# Substitutions in an antibody Fv modelled against an actinomycete cupin

The starting design is an antibody Fv that sits across a loop-rich face of its target, a cupin from Actinomycetes. All structures and binding effects described here are computed, and none has been tested by experiment.

Target sequence: MLNCTRIYADDQGAARFEDIRIPMTPEEPGPETLSVSEVFGASGLIFARAVAGGGHPDQPEPRRALGIVLAGSSEISASGETRTFTTGDILLIEDTEGVGHSSRTADGFLVALAILDPPR

Starting design: VH: QVQLVQSGAEVKKPGSSVKVSCKASGGNFNVSRISWVRQAPGQGLEYLGYIIPLPDTANYNEKFKGRVTITADKSTSTAYMELSSLRSEDTAVYYCAREIFKVKGQTELAFVWGQGTMVTVSS VL: DVVMTQSPLSLPVTLGQPASISCRSSQSLLFLGMYDLLNWFQQRPGQSPRRLIYKGSNRASGVPDRFSGSGSGTDFTLKISRVEAEDVGVYYCMQGLAVPPTFGQGTKLEIK

Folding the sequences together gives this model.
Amino acid sequence: MLNCTRIYADDQGAARFEDIRIPMTPEEPGPETLSVSEVFGASGLIFARAVAGGGHPDQPEPRRALGIVLAGSSEISASGETRTFTTGDILLIEDTEGVGHSSRTADGFLVALAILDPPR
Amino acid sequence: QVQLVQSGAEVKKPGSSVKVSCKASGGNFNVSRISWVRQAPGQGLEYLGYIIPLPDTANYNEKFKGRVTITADKSTSTAYMELSSLRSEDTAVYYCAREIFKVKGQTELAFVWGQGTMVTVSS
Amino acid sequence: DVVMTQSPLSLPVTLGQPASISCRSSQSLLFLGMYDLLNWFQQRPGQSPRRLIYKGSNRASGVPDRFSGSGSGTDFTLKISRVEAEDVGVYYCMQGLAVPPTFGQGTKLEIK
């Protein structure tokens, strides 16, 4: 199982955090077997960098994205709750409507964003 | 109709504080960005900060951090901006502006400005 | 802070003729590869500003179609296809991508 933080818009338009897990399944039985997730369909991949002192104001995400923190750390705020994300953290970003989330970084932040296909 | 009505003009002494109100009508107050922007006489526009009533969080221009406080009262649909330690260069018209975000099942979008509040700081 | 530079700062225009205002940002305003967080506002003499254009090229509700926005990244243009007397005022671009949001210096449009 792979830990992931989901950000979504609730029915009132507020962005919320949810802790989720991505299932990891062995490809074959045995101790030497790779474990893999489901395939995530994506239309693109972007990298986003914020320099020290950077970030963005509250803004909804334009499309669903899976974020992987590559370097640094960022504080992300949603509905008055602030969480810190650092290297290796995984985000499922689905607040595509409503007020969105904000972010700030003291020392800089680099994330890979897979632009996910719409959910089936 | 979406409207913003601000409190009246104020004359203040240096070192004092001013609190300007911005009453919103129409639309969904909770899913709004209420921004505060000022304009010194004959000058351009300068952004102070904003608040989103849901979840009642504020974001400030670092230039004014420690001097500006932005709040919202959901029960009265009113936002407030308080600027402390006033200086003569704070003399300006202070505007609130409102942007309504899209919410599922609702397509109402608006961006409106209040009428402005003249704040004069003189010794 | 992101610096927004407008050109020209003063724009005399003959009634009925087109007008064009440029806005340049010190960094790209393209949000996550999708749209530019760039607004245009009009402030008529003695009035509050009003939004003309959002997300670089989208006309706000109630804004006449003679106003159009174009550009992406760092370079943006507001065009008025046929200037009318009521278009007199100051025009501002504003970026909403970075904290704090920042405005251009303004372009004063006047009828010759």

Numbering is sequential along each chain rather than by an antibody scheme. Heavy-chain CDR-H2 lies against target Pro57 and Asp58 and reaches Gln12 and Ala14, while CDR-H3 covers target Pro60 and Glu97 to Val99. Light-chain CDR-L1 gathers around target Pro62, and CDR-L3 meets target His56 and Pro57. Each variant is built on and compared with the reference, the best design up to that point.

## Heavy-chain Pro55→Lys

Heavy-chain Pro55 in CDR-H2 rests against target Ser79. With lysine here, the variant is expected to be a much stronger binder, and it becomes the reference. The lysine keeps that contact, forms a salt bridge with target Asp58 and hydrogen-bonds to target Ser77. The gain probably comes from a long, positive side chain reaching polar partners that proline cannot engage.

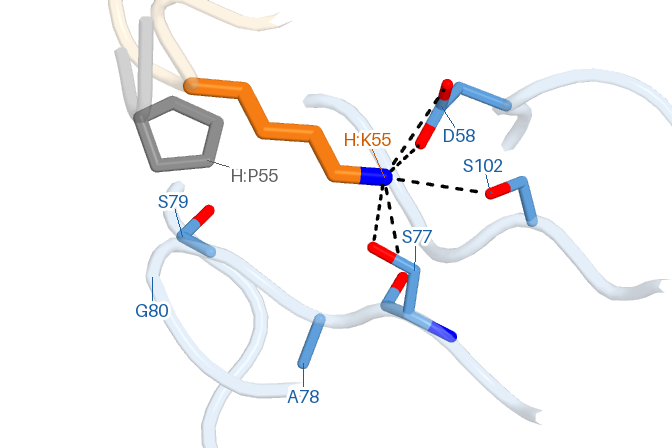
Heavy-chain Pro55→Lys beside target Asp58, Ser77 and Ser79, with the old side chain gray, the new one orange and target residues blue. Dashes in these pictures mark polar contacts in a single prediction; only those that persist from model to model count as bonds in the text.

## Heavy-chain Phe101→Pro and Lys102→His

In CDR-H3, heavy-chain Phe101 covers target Pro60, Gly98 and Val99, and heavy-chain Lys102 forms a salt bridge with target Glu97. Replacing them with proline and histidine is predicted to be damaging. The proline reaches only target Gly98, and the histidine keeps a backbone hydrogen bond to that glycine but loses the salt bridge. Either loss could account for the decline.

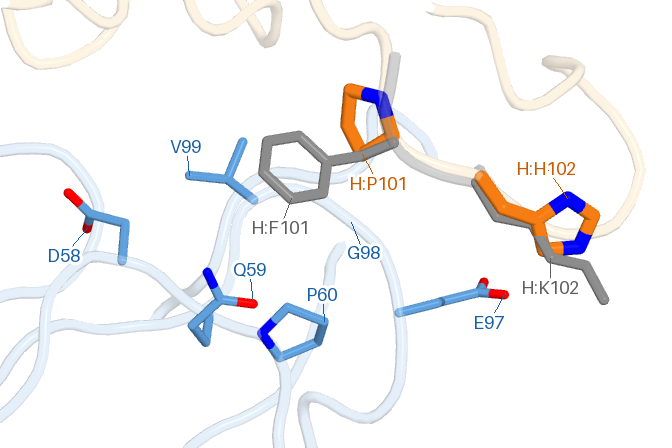
Heavy-chain Phe101→Pro and Lys102→His with target Pro60, Glu97, Gly98 and Val99.

## Heavy-chain Ile52→His, Leu54→His, Phe101→Trp and Lys104→His

Heavy-chain Ile52 touches target Asp58 and Val99, and heavy-chain Leu54 touches target Gly13 and Ala14. In CDR-H3, Phe101 lies over target Pro60, and the Lys104 backbone hydrogen-bonds to target Glu97. The variant comes out far behind in the prediction. It cannot be placed reliably on the target, so no contacts explain the result. Polar rings and a bulkier tryptophan may fit these packed sites poorly.

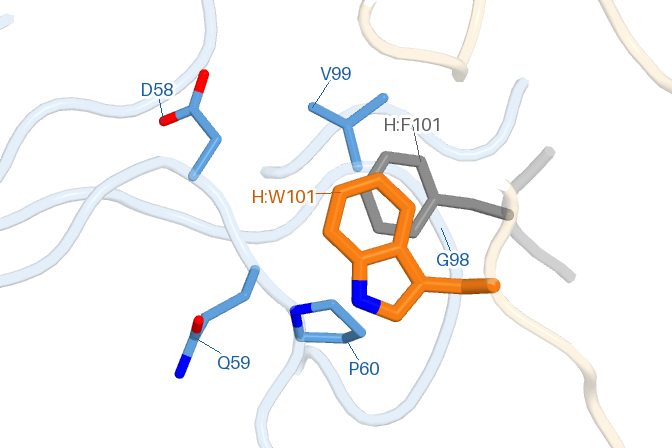
Heavy-chain Phe101→Trp with target Pro60, Gly98 and Val99.

## Heavy-chain Val31→Ala and light-chain Pro101→Phe

Heavy-chain Val31 in CDR-H1 only grazes target Gln12 and Val99, and light-chain Pro101 in CDR-L3 makes no lasting contact. The pair of substitutions is predicted to be advantageous and is carried forward. The alanine remains marginal, whereas the phenylalanine lies against target Pro57. Aromatic rings pack well on proline, which makes this the likelier source of the gain, although neither substitution is tested alone.

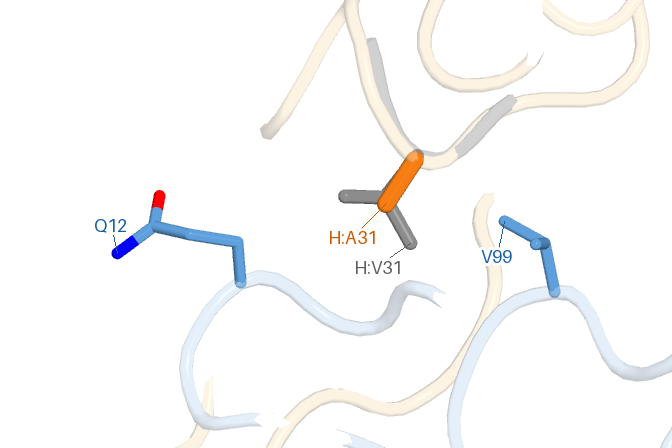
Heavy-chain Val31→Ala near target Gln12 and Val99.

## Heavy-chain Tyr50→Phe

Heavy-chain Tyr50 in CDR-H2 sits against target Pro57 and Asp58 and hydrogen-bonds to the aspartate's backbone and side chain. The phenylalanine variant is expected to be a weaker binder. Its ring loses the hydrogen bonds and only brushes target Asp58. Since the hydroxyl is the sole difference, it appears both to supply polar contacts and to hold the ring in place.

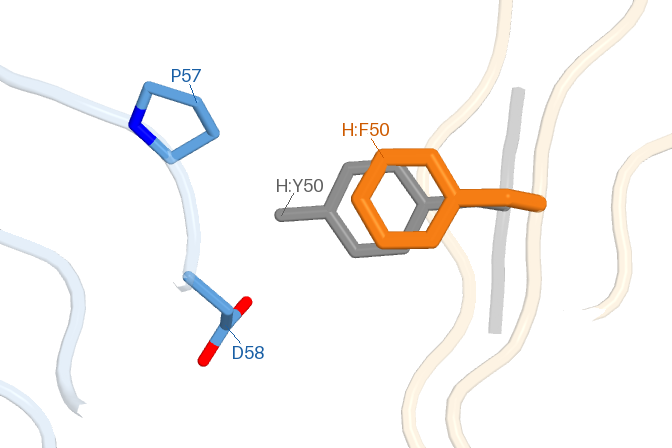
Heavy-chain Tyr50→Phe beside target Pro57 and Asp58.

## Heavy-chain Ala31→Asp, Tyr50→His and Phe101→Leu, with light-chain Phe31→Gln

Heavy-chain Ala31 is peripheral, but heavy-chain Tyr50 and Phe101 engage target Asp58 and Pro60, respectively. Light-chain Phe31 in CDR-L1 contacts target His56, Gln59 and Pro62. The combination is predicted to be severely damaging, and the model settles on no dependable binding arrangement. Removing several large aromatic side chains at once is a plausible cause, but their shares cannot be separated.

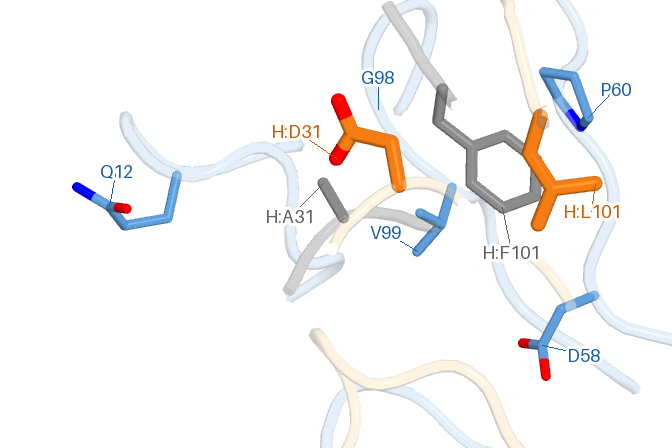
Heavy-chain Phe101→Leu and Ala31→Asp with target Gln12, Pro60 and Val99.

## Heavy-chain Lys55→His, Phe101→Tyr and Val103→His, with light-chain Gly96→Ile

In the heavy chain, Lys55 pairs with target Asp58, Phe101 covers target Pro60, Gly98 and Val99, and Val103 meets target Gln12 and Gly13. Light-chain Gly96 in CDR-L3 scarcely reaches target Pro57. This variant is expected to be a much weaker binder.

Heavy-chain Tyr101 preserves the packing, heavy-chain His103 hydrogen-bonds to the backbone of target Asp11 and Gly13, and the light-chain Ile96 backbone bonds to target Gln59. Heavy-chain His55, however, offers target Asp58 a hydrogen bond in place of the salt bridge. That exchange may contribute, but the contacts do not readily explain so large a drop.

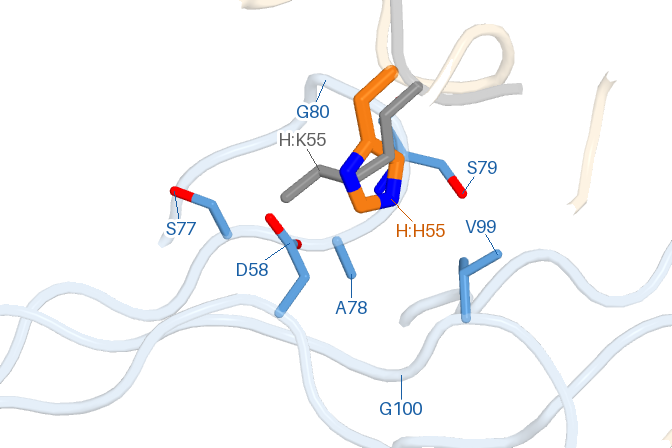
Heavy-chain Lys55→His among target Asp58, Ser77 and Ser79.

## Heavy-chain Leu54→Tyr, with light-chain Gly33→Arg, Met34→Ala and Gly96→Asp

Heavy-chain Leu54 lies on target Gly13, Ala14 and Val99, and light-chain Met34 on target Pro62, Arg63 and Ile115. Light-chain Gly33 and Gly96 skim target Ile46 and Pro57, respectively. The variant comes out ahead in the prediction, and all its substitutions enter the reference.

Heavy-chain Tyr54 extends the packing to target Gln12 and Ser79 and hydrogen-bonds to the glutamine's backbone. The backbones of light-chain Leu32 and Arg33 bond to target Arg63, light-chain Ala34 retains only target Pro62, and light-chain Asp96 stays marginal. The broader tyrosine contact and the CDR-L1 bonds may together outweigh the losses, which include heavy-chain Lys55 packing against target Ser79.

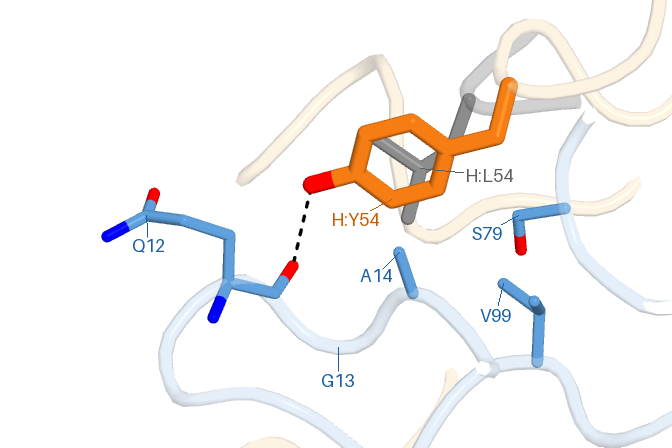
Heavy-chain Leu54→Tyr with target Gln12, Gly13, Ala14, Ser79 and Val99.

## Heavy-chain Arg33→Lys and Tyr50→Phe, with light-chain Phe31→Asp and Ala98→Lys

Heavy-chain Arg33 and Tyr50 hydrogen-bond to target Asp58. Light-chain Phe31 rests on target His56, Gln59 and Pro62, while light-chain Ala98 has no stable partner. In the prediction, this variant falls far behind. None of the new residues makes a firm contact, and light-chain Leu32 loses its hold on target Ile46, Pro62 and Arg63. Loosening both chains on the same target loop probably explains the size of the effect.

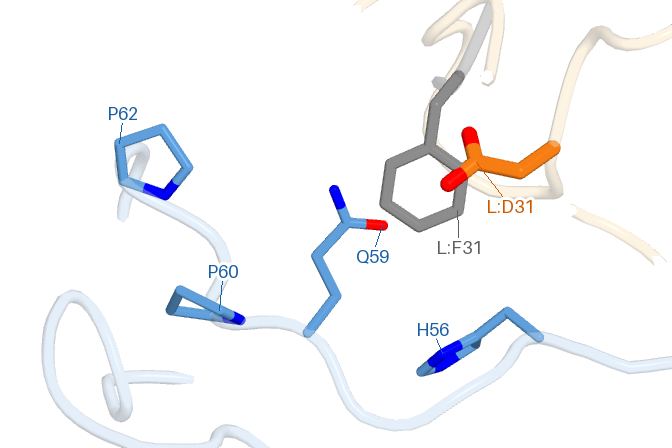
Light-chain Phe31→Asp with target His56, Gln59 and Pro62.

## Heavy-chain Ala31→Gly and light-chain Phe31→Pro

Heavy-chain Ala31 lightly touches target Gln12 and Val99, and light-chain Phe31 spans target His56, Gln59 and Pro62. A weaker binder is expected from these substitutions. The glycine stays at the margin, the proline makes no sustained contact, and neighbouring CDR-L1 residues lose contacts with target Pro62 and Arg63. Loss of the aromatic ring is the likelier cause, perhaps compounded by proline's backbone constraint.

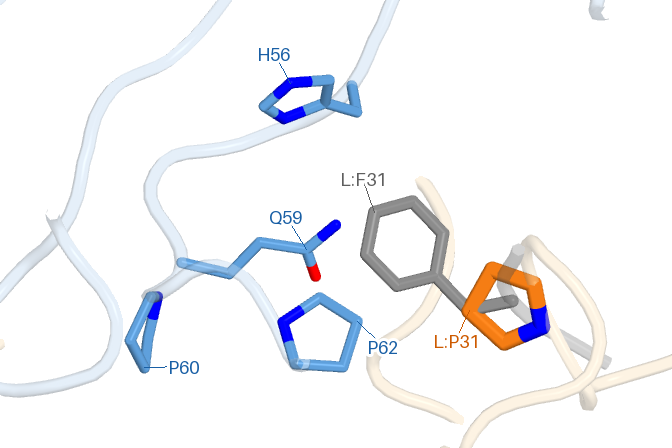
Light-chain Phe31→Pro near target His56, Gln59 and Pro62.

## Heavy-chain Tyr54→Ile and light-chain Phe101→Tyr

Heavy-chain Tyr54 covers target Gln12 to Ala14, Ser79 and Val99, and light-chain Phe101 meets target Pro57. The substitutions are predicted to be tolerated, with no clear change, and the reference stands. The new tyrosine keeps the proline contact. The isoleucine still touches target Gln12, Ala14 and Val99 without the backbone hydrogen bond, which suggests that this bond is dispensable, unless other changes compensate.

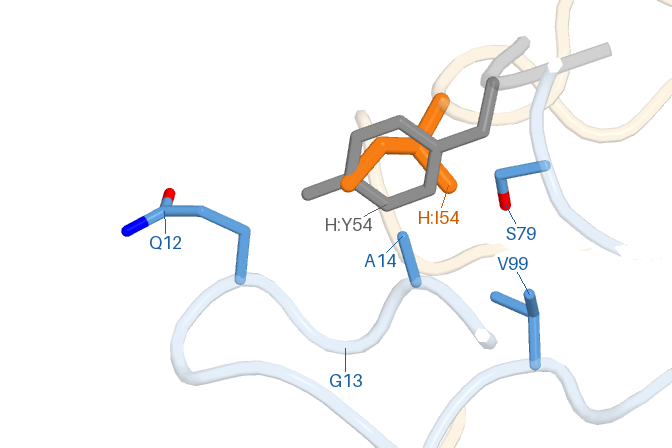
Heavy-chain Tyr54→Ile beside target Gln12, Ala14 and Val99.

## Heavy-chain Tyr50→Asp and light-chain Phe31→Met

Heavy-chain Tyr50 engages target Pro57 and Asp58, next to light-chain Phe31 on target His56, Gln59 and Pro62. The variant comes out behind in the prediction. The methionine keeps target Gln59 and Pro62 but not His56, and the new aspartate has no steady partner. It lacks the tyrosine's ring and hydroxyl and may be repelled by target Asp58.

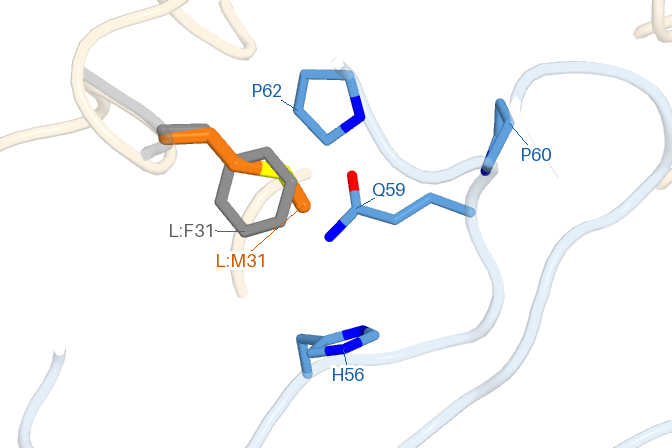
Light-chain Phe31→Met with target His56, Gln59 and Pro62.

## Heavy-chain Ile52→Leu and Phe101→Val, with light-chain Tyr35→Arg and Leu37→Trp

Heavy-chain Ile52 contacts target Asp58 and Val99, and heavy-chain Phe101 bridges target Pro60, Gly98 and Val99. Light-chain Tyr35 leans on target Pro62, and light-chain Leu37 grazes target Gln59. Together the substitutions are predicted to be highly damaging. The leucine and arginine keep their predecessors' partners, and the tryptophan packs against target Gln59. The valine, though, misses target Pro60, and heavy-chain Arg33 loses its bond to target Asp58, suggesting a poorer fit along this loop.

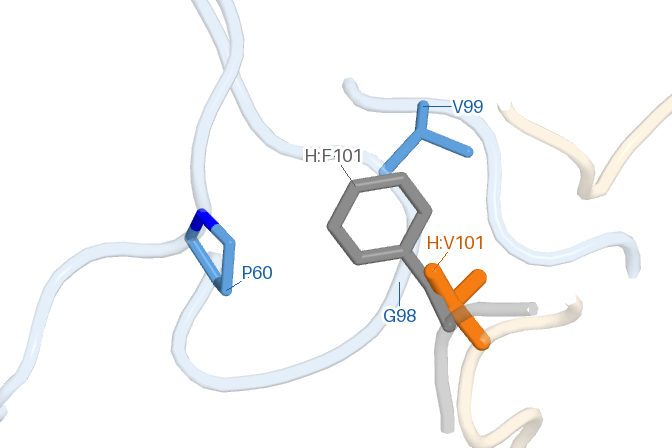
Heavy-chain Phe101→Val beside target Pro60, Gly98 and Val99.

## Heavy-chain Ile52→Phe and light-chain Leu37→His

Heavy-chain Ile52 sits against target Asp58 and Val99, while light-chain Leu37 hardly meets target Gln59. The result is expected to be a far weaker binder. The new residues keep the same partners, and although light-chain Arg33 loses its backbone bond to target Arg63, the contacts explain little of the drop. Crowding by the larger phenylalanine is one possibility.

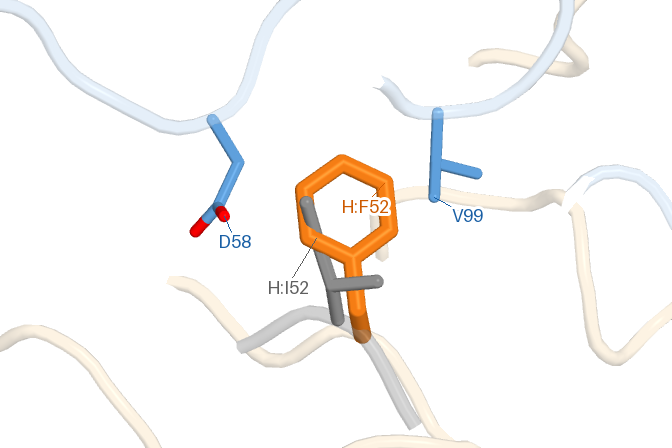
Heavy-chain Ile52→Phe with target Asp58 and Val99.

## The final design and what the target favors

The best design carries heavy-chain Val31→Ala, Leu54→Tyr and Pro55→Lys, with light-chain Gly33→Arg, Met34→Ala, Gly96→Asp and Pro101→Phe. It is expected to be a much stronger binder than the starting design, and its interface is modelled with confidence.

Final design: VH: QVQLVQSGAEVKKPGSSVKVSCKASGGNFNASRISWVRQAPGQGLEYLGYIIPYKDTANYNEKFKGRVTITADKSTSTAYMELSSLRSEDTAVYYCAREIFKVKGQTELAFVWGQGTMVTVSS VL: DVVMTQSPLSLPVTLGQPASISCRSSQSLLFLRAYDLLNWFQQRPGQSPRRLIYKGSNRASGVPDRFSGSGSGTDFTLKISRVEAEDVGVYYCMQDLAVPFTFGQGTKLEIK

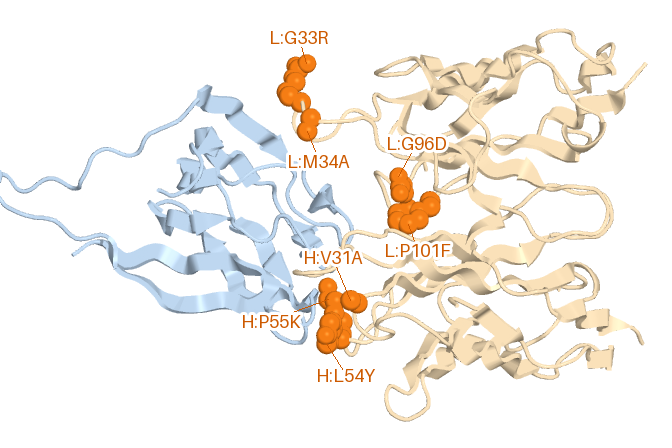
The final complex, with the target pale blue, the binder pale orange and side chains that differ from the start as orange spheres.

The predictions favor a binder centred on the target loop from His56 to Arg63. Target Asp58 is best met by positive charge and hydrogen-bond donors, supplied by heavy-chain Lys55, Tyr50 and Arg33. The lysine and tyrosine have the firmest support, because single substitutions isolate their effects.

Around this polar centre, the predictions favor aromatic rings on the target's prolines: light-chain Phe101 or Tyr101 on target Pro57, heavy-chain Phe101 on target Pro60, and light-chain Phe31 on target Pro62. Heavy-chain Lys102 adds a salt bridge to target Glu97, and heavy-chain position 54 accommodates either tyrosine or isoleucine.

They disfavor removing the hydroxyl of heavy-chain Tyr50 or the charge of heavy-chain Lys55. Every variant replacing heavy-chain Ile52, heavy-chain Phe101 or light-chain Phe31 also falls behind, so these are best retained, although that evidence comes only from combined substitutions.